Engineer: An aspartate sits in a loop between a helix and a strand at our site on the TcpQ domain-containing protein from Gammaproteobacteria.

The target sequence: MPQVWTAEVGSTLRDSVEEWAKKARWRVIWAQEDLNYPIKAPLHFEGSFQEAIEQLFPLYDNAPRSFVVNGSEGSQSVLYVAERKKK

The starting nanobody: QLQLVETGGGLVKPGGSLRLSCVVSGFLFFLSTIAWVRQAPGKELEWVSSIMGNGGKTYYEDSVKGRFTISTDNAKNTLYLQMSSLKPEDTAVYYCARGPYGASEDLGIFFHWGQGTQVTVSS

This is the structural model for those sequences.
Amino acid sequence: MPQVWTAEVGSTLRDSVEEWAKKARWRVIWAQEDLNYPIKAPLHFEGSFQEAIEQLFPLYDNAPRSFVVNGSEGSQSVLYVAERKKK
Amino acid sequence: QLQLVETGGGLVKPGGSLRLSCVVSGFLFFLSTIAWVRQAPGKELEWVSSIMGNGGKTYYEDSVKGRFTISTDNAKNTLYLQMSSLKPEDTAVYYCARGPYGASEDLGIFFHWGQGTQVTVSS
């Protein structure tokens, strides 16, 4: 049952993630309100929600503020997105 | 359910090489960082190297760059740390740990830990 996940120019990373999560019935905890990026080019991924998220976030590994991301499946599925701390 | 088991430690002379293995049972590769972390006698835990995501992106602490290589064999559910040009300062218990994607240096958010394997670099 592969699905298609898209992000459009004019949207943001956070909005795209939250939109995808809503469709997949995942809750999103987005820890830093000021951490977000505009979508600069159309994105297209196929697969589960988890596979789409796993393809999306590596695109930001070299961004000025990068991410830690944790997915937890269970009675309630939660995606936690926060800023990667530099040490 | 999830277990991490380190092997491959031992005694080696300075300049020598050693390969550590971490066998993972029950491992699920979704938004994970798998790391090698070490603790020298009387010292705090020190992050050494991480491998992240399905693409296998790797990161290294500055003092081990060019000497250590992290890798995986997903068919065997095994993480490796290839250590070369070993120095006495590399003497430590080496742990394998699992945490969230992006967790490389932040040890406080790693939630699965192995028992450790001793590496001793001495003449």

Analyst: All structures and binding effects here are predicted rather than measured. Numbering is sequential along each chain, and mutations are always the binder's. That target aspartate, Asp61, forms a salt bridge with binder Lys57 and a hydrogen bond with Tyr101 in the binder's CDR3 loop.

Engineer: Briefly: phenylalanine 30 to tyrosine, tyrosine 59 to phenylalanine, and binding?

Analyst: They are predicted to impair it. Phe30 in CDR1 only brushes target Gln50, Glu54 and Gly71, while Tyr59 in CDR2 grazes target Asp61 and Arg84. The variant cannot be placed reliably, which such light contacts don't explain.

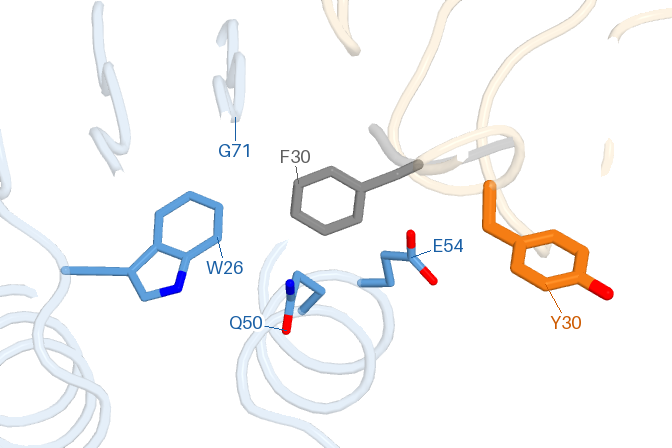
Phenylalanine 30 to tyrosine, with the old side chain gray, the new one orange, and target residues including Gln50 and Glu54 blue. The close-ups each come from a single predicted structure, whose polar contacts are dashed; the description keeps to bonds found in a majority of the models.

Engineer: How's binding affected by leucine 31 to tyrosine with glycine 53 to lysine?

Analyst: Negatively, in the model. Binder Leu31 rests against Ile53 of the target helix, and binder Gly53 skims target Glu54. No dependable pose emerges; either larger side chain might crowd the helix.

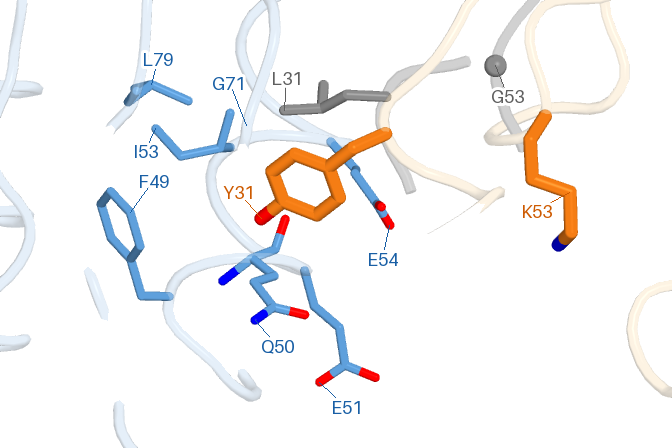
Leucine 31 to tyrosine and glycine 53 to lysine, near target Ile53 and Glu54.

Engineer: Any binding penalty from leucine 31 to arginine with glycine 102 to aspartate?

Analyst: Yes, a predicted penalty, and an uncertain pose. Both put charge near hydrophobic target residues, Ile53 for the first and Phe67 and Val68 for the second, which may be costly.

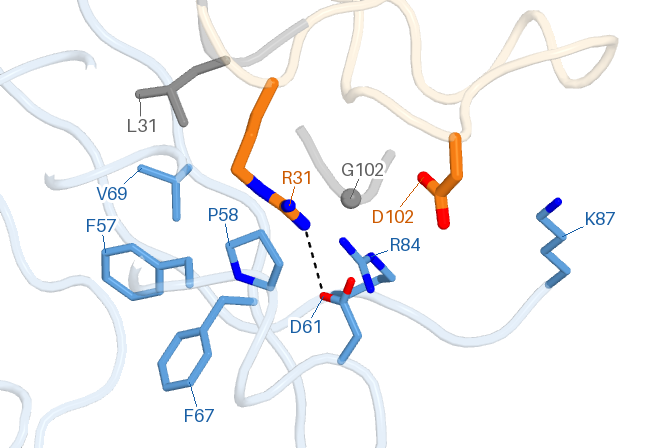
Leucine 31 to arginine and glycine 102 to aspartate, with target Phe57, Phe67 and Arg84.

Engineer: Characterise the binding outcome of phenylalanine 30 to isoleucine with proline 100 to leucine.

Analyst: Impaired binding is predicted, with no clear placement. The parent's Pro100 lies against target Asn70, and its rigid ring may help shape CDR3.

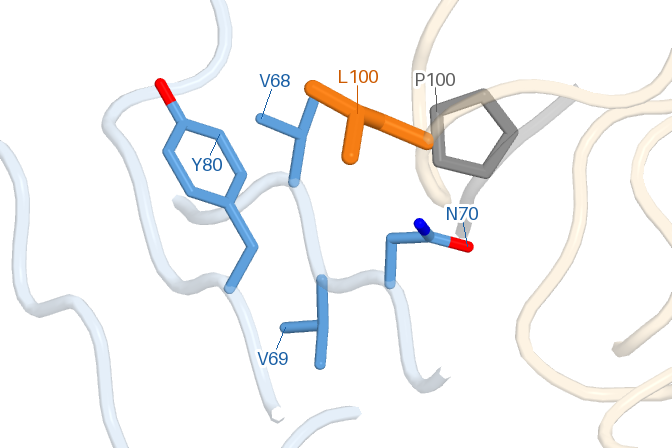
Proline 100 to leucine beside target Val68, Val69 and Asn70.

Engineer: Do phenylalanine 29 to proline, glycine 102 to aspartate and isoleucine 109 to proline leave binding intact?

Analyst: No, they impair predicted binding. The original residues make only glancing contacts, including target Glu54 and Val68. The new pose is unresolved, but prolines restrict the backbone and could distort the loops.

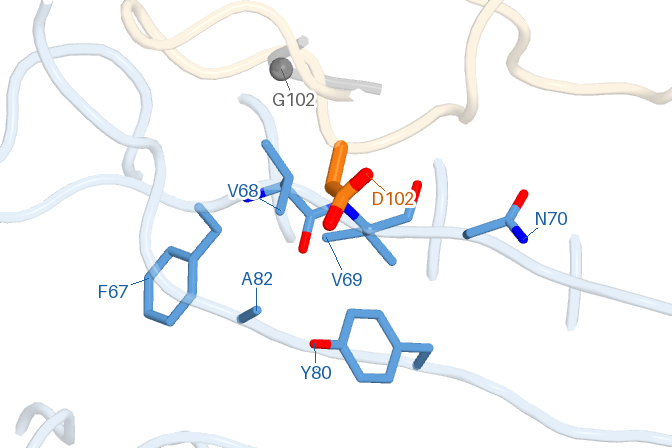
Glycine 102 to aspartate, overlaid on the parent's pose near target Phe67 and Val68.

Engineer: Briefly: phenylalanine 30 to leucine, glycine 102 to serine, and binding?

Analyst: Expected to suffer, with no trustworthy pose. Binder Gly102 skirts target Phe67, Val68 and Arg84, perhaps leaving little room for a side chain, though either mutation could be responsible.

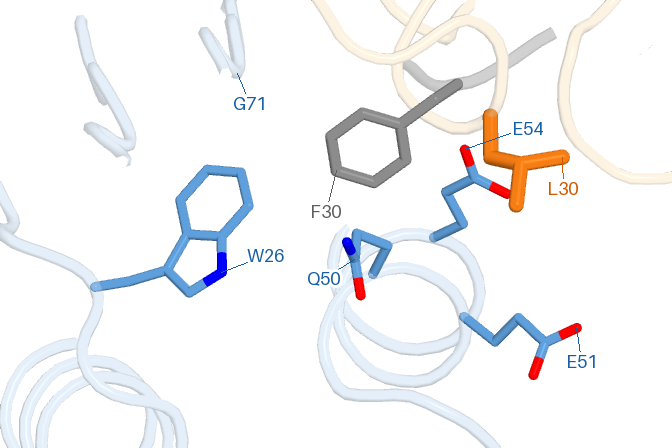
Phenylalanine 30 to leucine near target Gln50, Glu51 and Glu54.

Engineer: How's binding affected by phenylalanine 30 to glycine with alanine 103 to serine?

Analyst: Negatively, by prediction. Binder Phe30 only brushes the helix, and Ala103 hardly reaches target Val68. The variant has no settled pose, and these contacts offer no explanation.

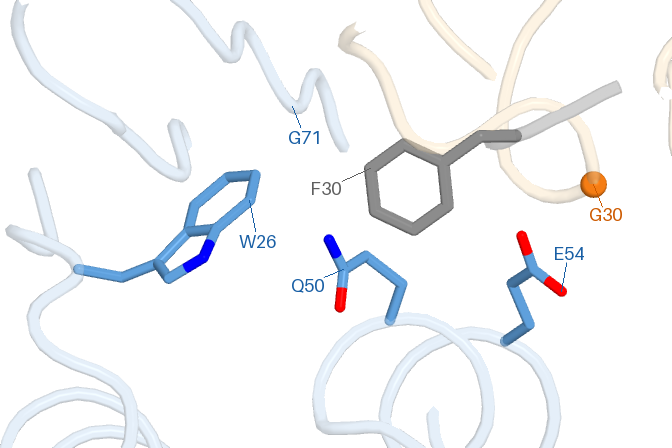
Phenylalanine 30 to glycine near target Gln50, Glu54 and Gly71.

Engineer: Any penalty from phenylalanine 30 to aspartate with tyrosine 59 to tryptophan?

Analyst: Yes, a computed penalty. Aspartate might repel target Glu54, or tryptophan might crowd target Asp61 and Arg84, but without a reliable pose both are conjecture.

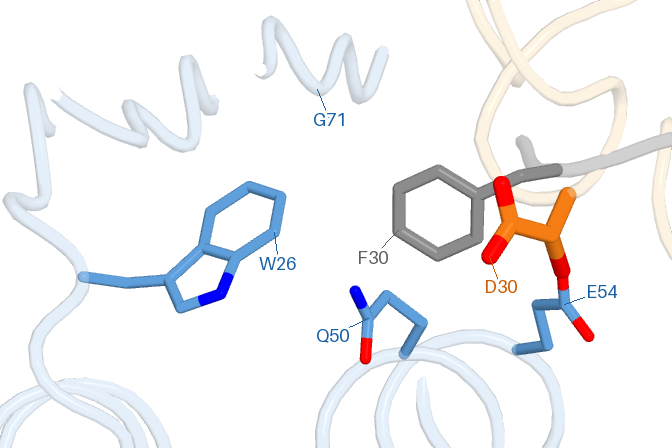
Phenylalanine 30 to aspartate near target Gln50 and Glu54.

Engineer: Characterise the outcome of tyrosine 101 to asparagine with glycine 102 to asparagine.

Analyst: Impaired binding in the model, and no firm placement. Besides bonding to Asp61, the parent's Tyr101 nestles against target Pro58 and Val69 and pairs backbones with Val69. Asparagine probably lacks the reach and surface to replace it.

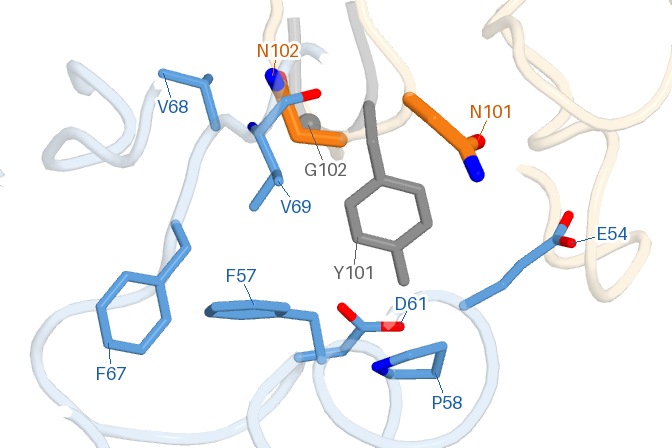
Tyrosine 101 to asparagine and glycine 102 to asparagine, overlaid on the parent's pose by target Pro58, Asp61 and Val69.

Engineer: Do proline 100 to arginine and tyrosine 101 to phenylalanine leave binding intact?

Analyst: No, predicted binding weakens and the pose is doubtful. Phenylalanine keeps the ring but lacks the hydroxyl for target Asp61. Losing proline against target Asn70 could matter too.

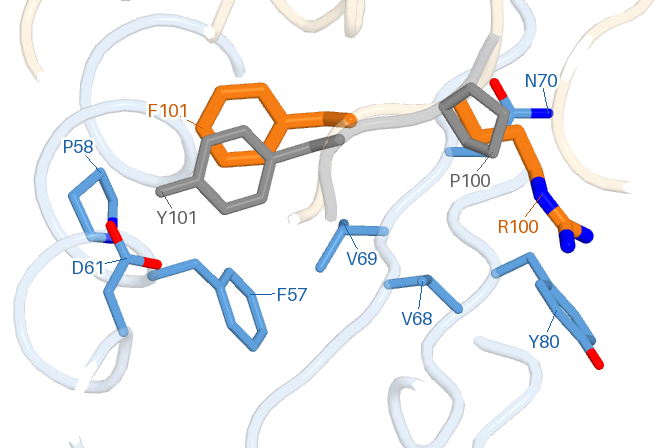
Proline 100 to arginine and tyrosine 101 to phenylalanine, overlaid on the parent's pose by target Asp61 and Asn70.

Engineer: Briefly: proline 100 to leucine, tyrosine 101 to arginine, and binding?

Analyst: They impair it, as modelled, leaving no convincing pose. Two residues holding the target strand change together, and arginine probably suits target Pro58 and Val69 less than an aromatic ring does.

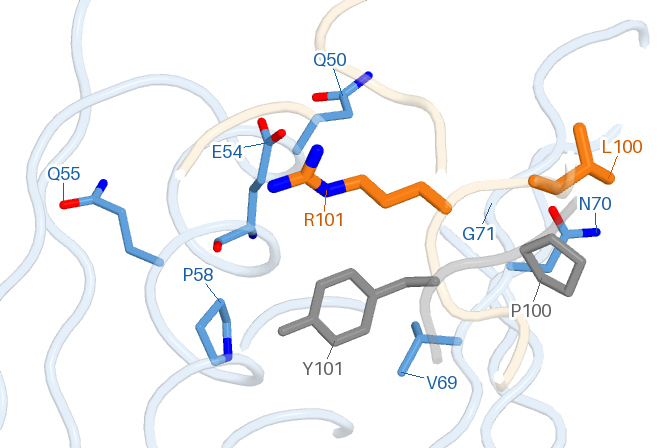
Proline 100 to leucine and tyrosine 101 to arginine, overlaid on the parent's pose by target Pro58, Val69 and Asn70.

Engineer: How's binding affected by phenylalanine 30 to arginine, serine 104 to threonine and glutamate 105 to aspartate?

Analyst: Positively, by prediction, so this becomes the parent. Arg30 grazes target Glu54, Thr104 keeps the hydrogen bond to target Arg84, and Asp105 loses glutamate's hold on target Lys87. Meanwhile binder Phe29 settles against target Gln50, Asn70 and Gly71, which may outweigh that loss. No single mutation can be credited.

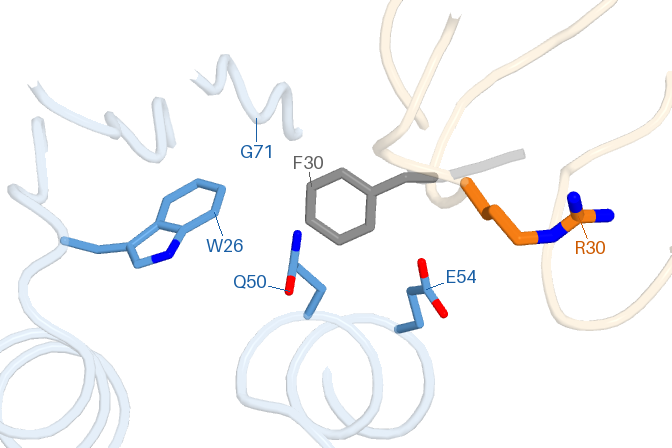
Phenylalanine 30 to arginine near target Gln50, Glu54 and Gly71.

Engineer: Any penalty from leucine 28 to isoleucine with leucine 31 to phenylalanine?

Analyst: Yes, a modelled penalty. Phe31 keeps leucine's contacts with target Ile53, Glu54, Pro58 and Val69 and adds Phe57. However, binder Phe29 leaves target Asn70, and position 28 loses its faint touch on target Glu73. The larger ring may displace CDR1.

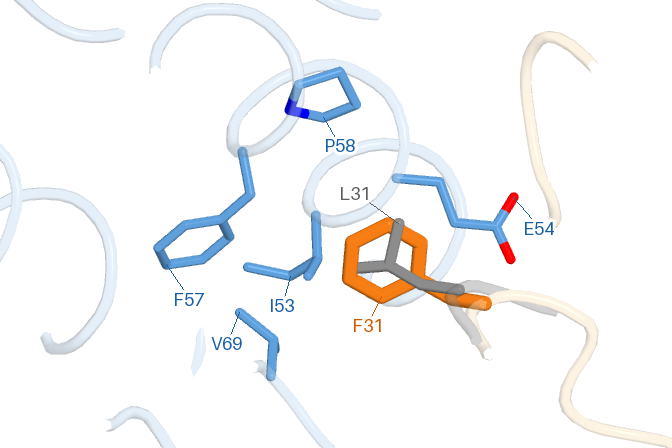
Leucine 31 to phenylalanine among target Ile53, Phe57, Pro58 and Val69.

Engineer: Characterise the outcome of leucine 28 to lysine with asparagine 54 to histidine.

Analyst: Severely impaired binding is predicted, with no credible pose. Binder Leu28 and Asn54 merely skim target Glu73 and Glu54, respectively, so the contacts don't explain the drop.

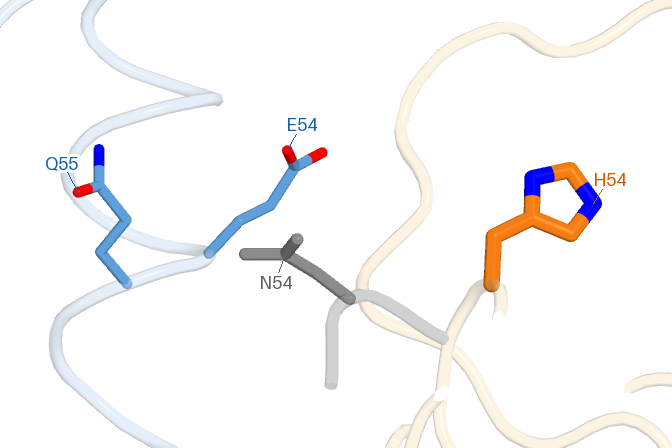
Asparagine 54 to histidine, overlaid on the parent's pose near target Glu54 and Gln55.

Engineer: Do leucine 31 to glutamine and asparagine 54 to leucine leave binding intact?

Analyst: No, predicted binding falls sharply, and placement is uncertain. Polar glutamine probably suits the patch around target Ile53, Pro58 and Val69 poorly, while leucine offers target Glu54 no polar partner.

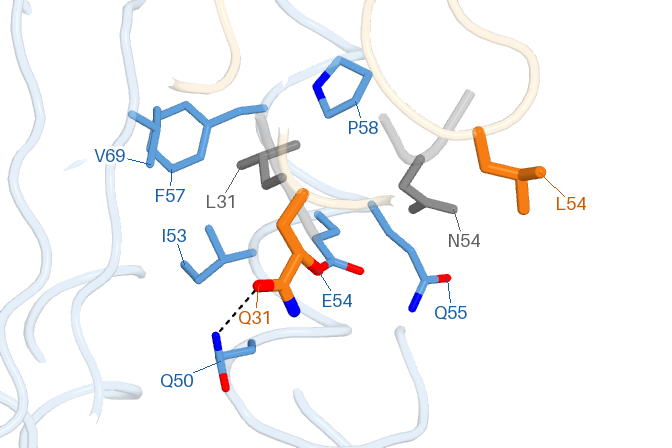
Leucine 31 to glutamine and asparagine 54 to leucine, near target Ile53, Glu54 and Val69.

Engineer: Briefly: asparagine 54 to lysine, aspartate 105 to tryptophan, and binding?

Analyst: They improve it in the model, and both carry forward. Where Asp105 has no lasting contact, Trp105 lies along target Lys85, Lys86 and Lys87, whose long hydrocarbon stems can suit a broad ring. Binder Lys54 only grazes target Glu54, though its opposite charge may help.

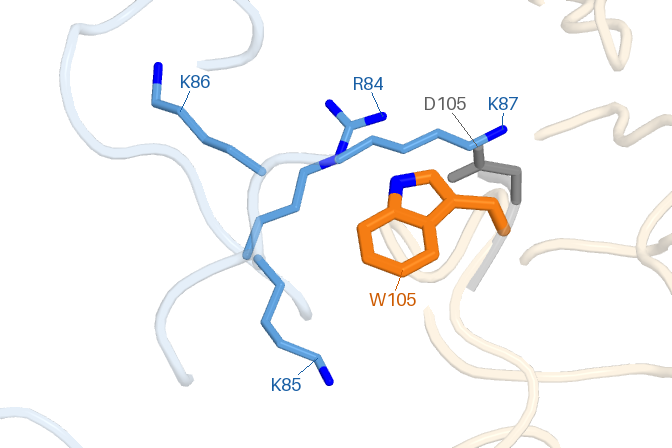
Aspartate 105 to tryptophan beside target Lys85, Lys86 and Lys87.

Engineer: How's binding affected by tyrosine 59 to tryptophan with tryptophan 105 to aspartate?

Analyst: Very negatively, as computed. Packing along the target lysines dwindles to a brush with Lys87, and Trp59, like the parent's tyrosine, makes no stable contact. Binder Lys54 gains packing against target Glu54, apparently too little to compensate.

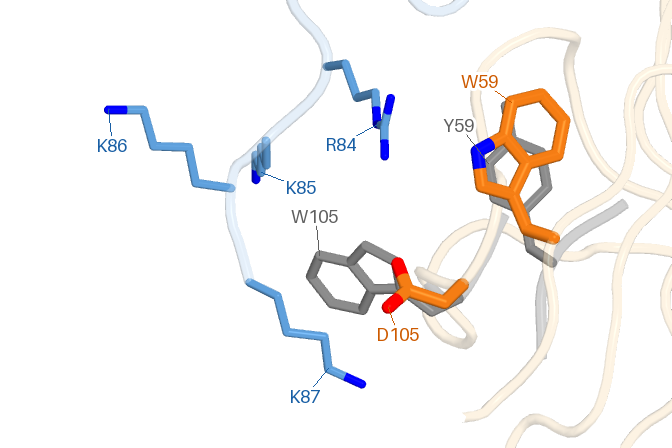
Tryptophan 105 to aspartate and tyrosine 59 to tryptophan, with target Arg84 through Lys87.

Engineer: Any penalty from phenylalanine 29 to asparagine with arginine 30 to glycine?

Analyst: None; it's a predicted bonus, giving a new parent. Asn29 gives up packing against target Gln50 and Gly71, but Gly30's backbone hydrogen-bonds to target Glu54, perhaps through added flexibility. The same glycine appears in an earlier losing round, so context seems to matter.

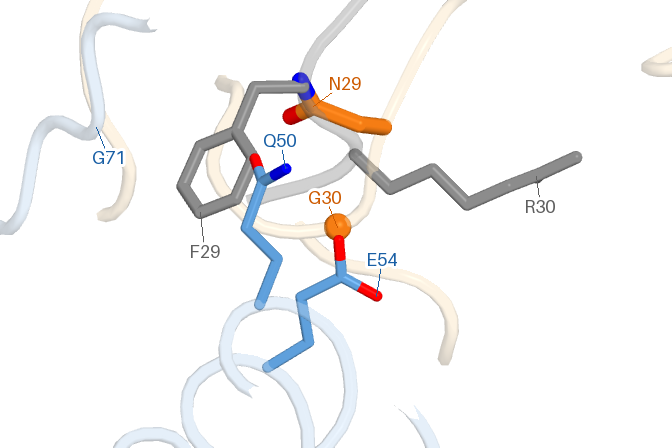
Phenylalanine 29 to asparagine and arginine 30 to glycine, near target Gln50, Glu54 and Gly71.

Engineer: Characterise the outcome of methionine 52 to serine with tryptophan 105 to aspartate.

Analyst: Greatly impaired binding is predicted. Asp105 contacts target Lys87 and forms a salt bridge with it, but loses Lys85 and Lys86. Ser52 drops methionine's faint contacts with target Asp61 and Arg84. An exposed charge pair seemingly cannot replace broad packing.

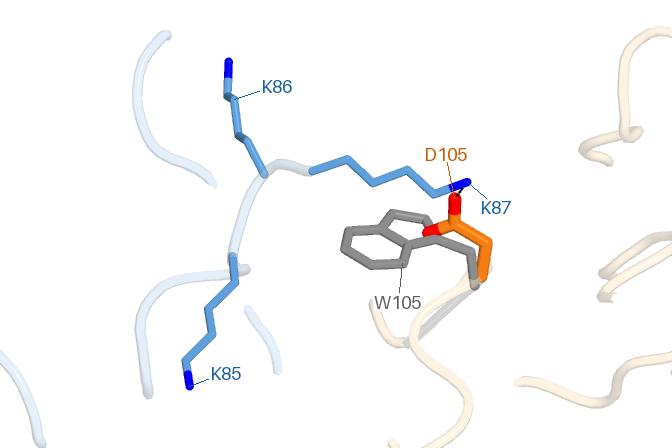
Tryptophan 105 to aspartate beside target Lys85, Lys86 and Lys87.

Engineer: Which design is best overall?

Analyst: The current parent, carrying Asn29, Gly30, Lys54, Thr104 and Trp105. It is predicted to bind far better than the start, with a confidently modelled interface.

Its sequence: QLQLVETGGGLVKPGGSLRLSCVVSGFLNGLSTIAWVRQAPGKELEWVSSIMGKGGKTYYEDSVKGRFTISTDNAKNTLYLQMSSLKPEDTAVYYCARGPYGATWDLGIFFHWGQGTQVTVSS

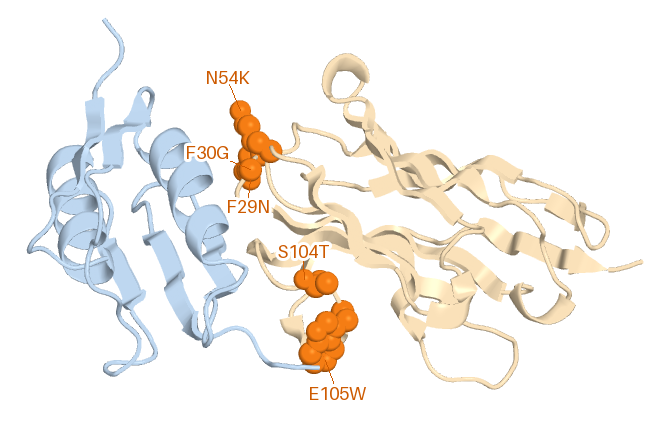
The final complex, with the target pale blue, the binder pale orange and side chains that differ from the start as orange spheres.

Engineer: What does this target want from a binder?

Analyst: Along the target strand, the predictions favor binder Pro100 against Val68 and Asn70, supported by hydrophobic Ile109 and Phe111 in CDR3. Binder Tyr101 supplies a ring for target Pro58, a hydroxyl for Asp61 and a backbone partner for Val69.

At the helix, they favor a medium-sized hydrophobic residue, binder Leu31, against target Ile53. Target Glu54 takes a backbone hydrogen bond from Gly30 and, in the final complex, a salt bridge from Lys54.

At the target's basic tail, they favor hydrogen bonds to Arg84 from binder Thr104 and the Gly102 backbone, plus a large aromatic residue, Trp105, across the lysines.

Mutations always come in groups here, so individual preferences are inferred. With that caution, the predictions favor avoiding bulkier or polar residues at binder position 31, replacements at 100 through 102, and aspartate in place of Trp105, however complementary its charge looks.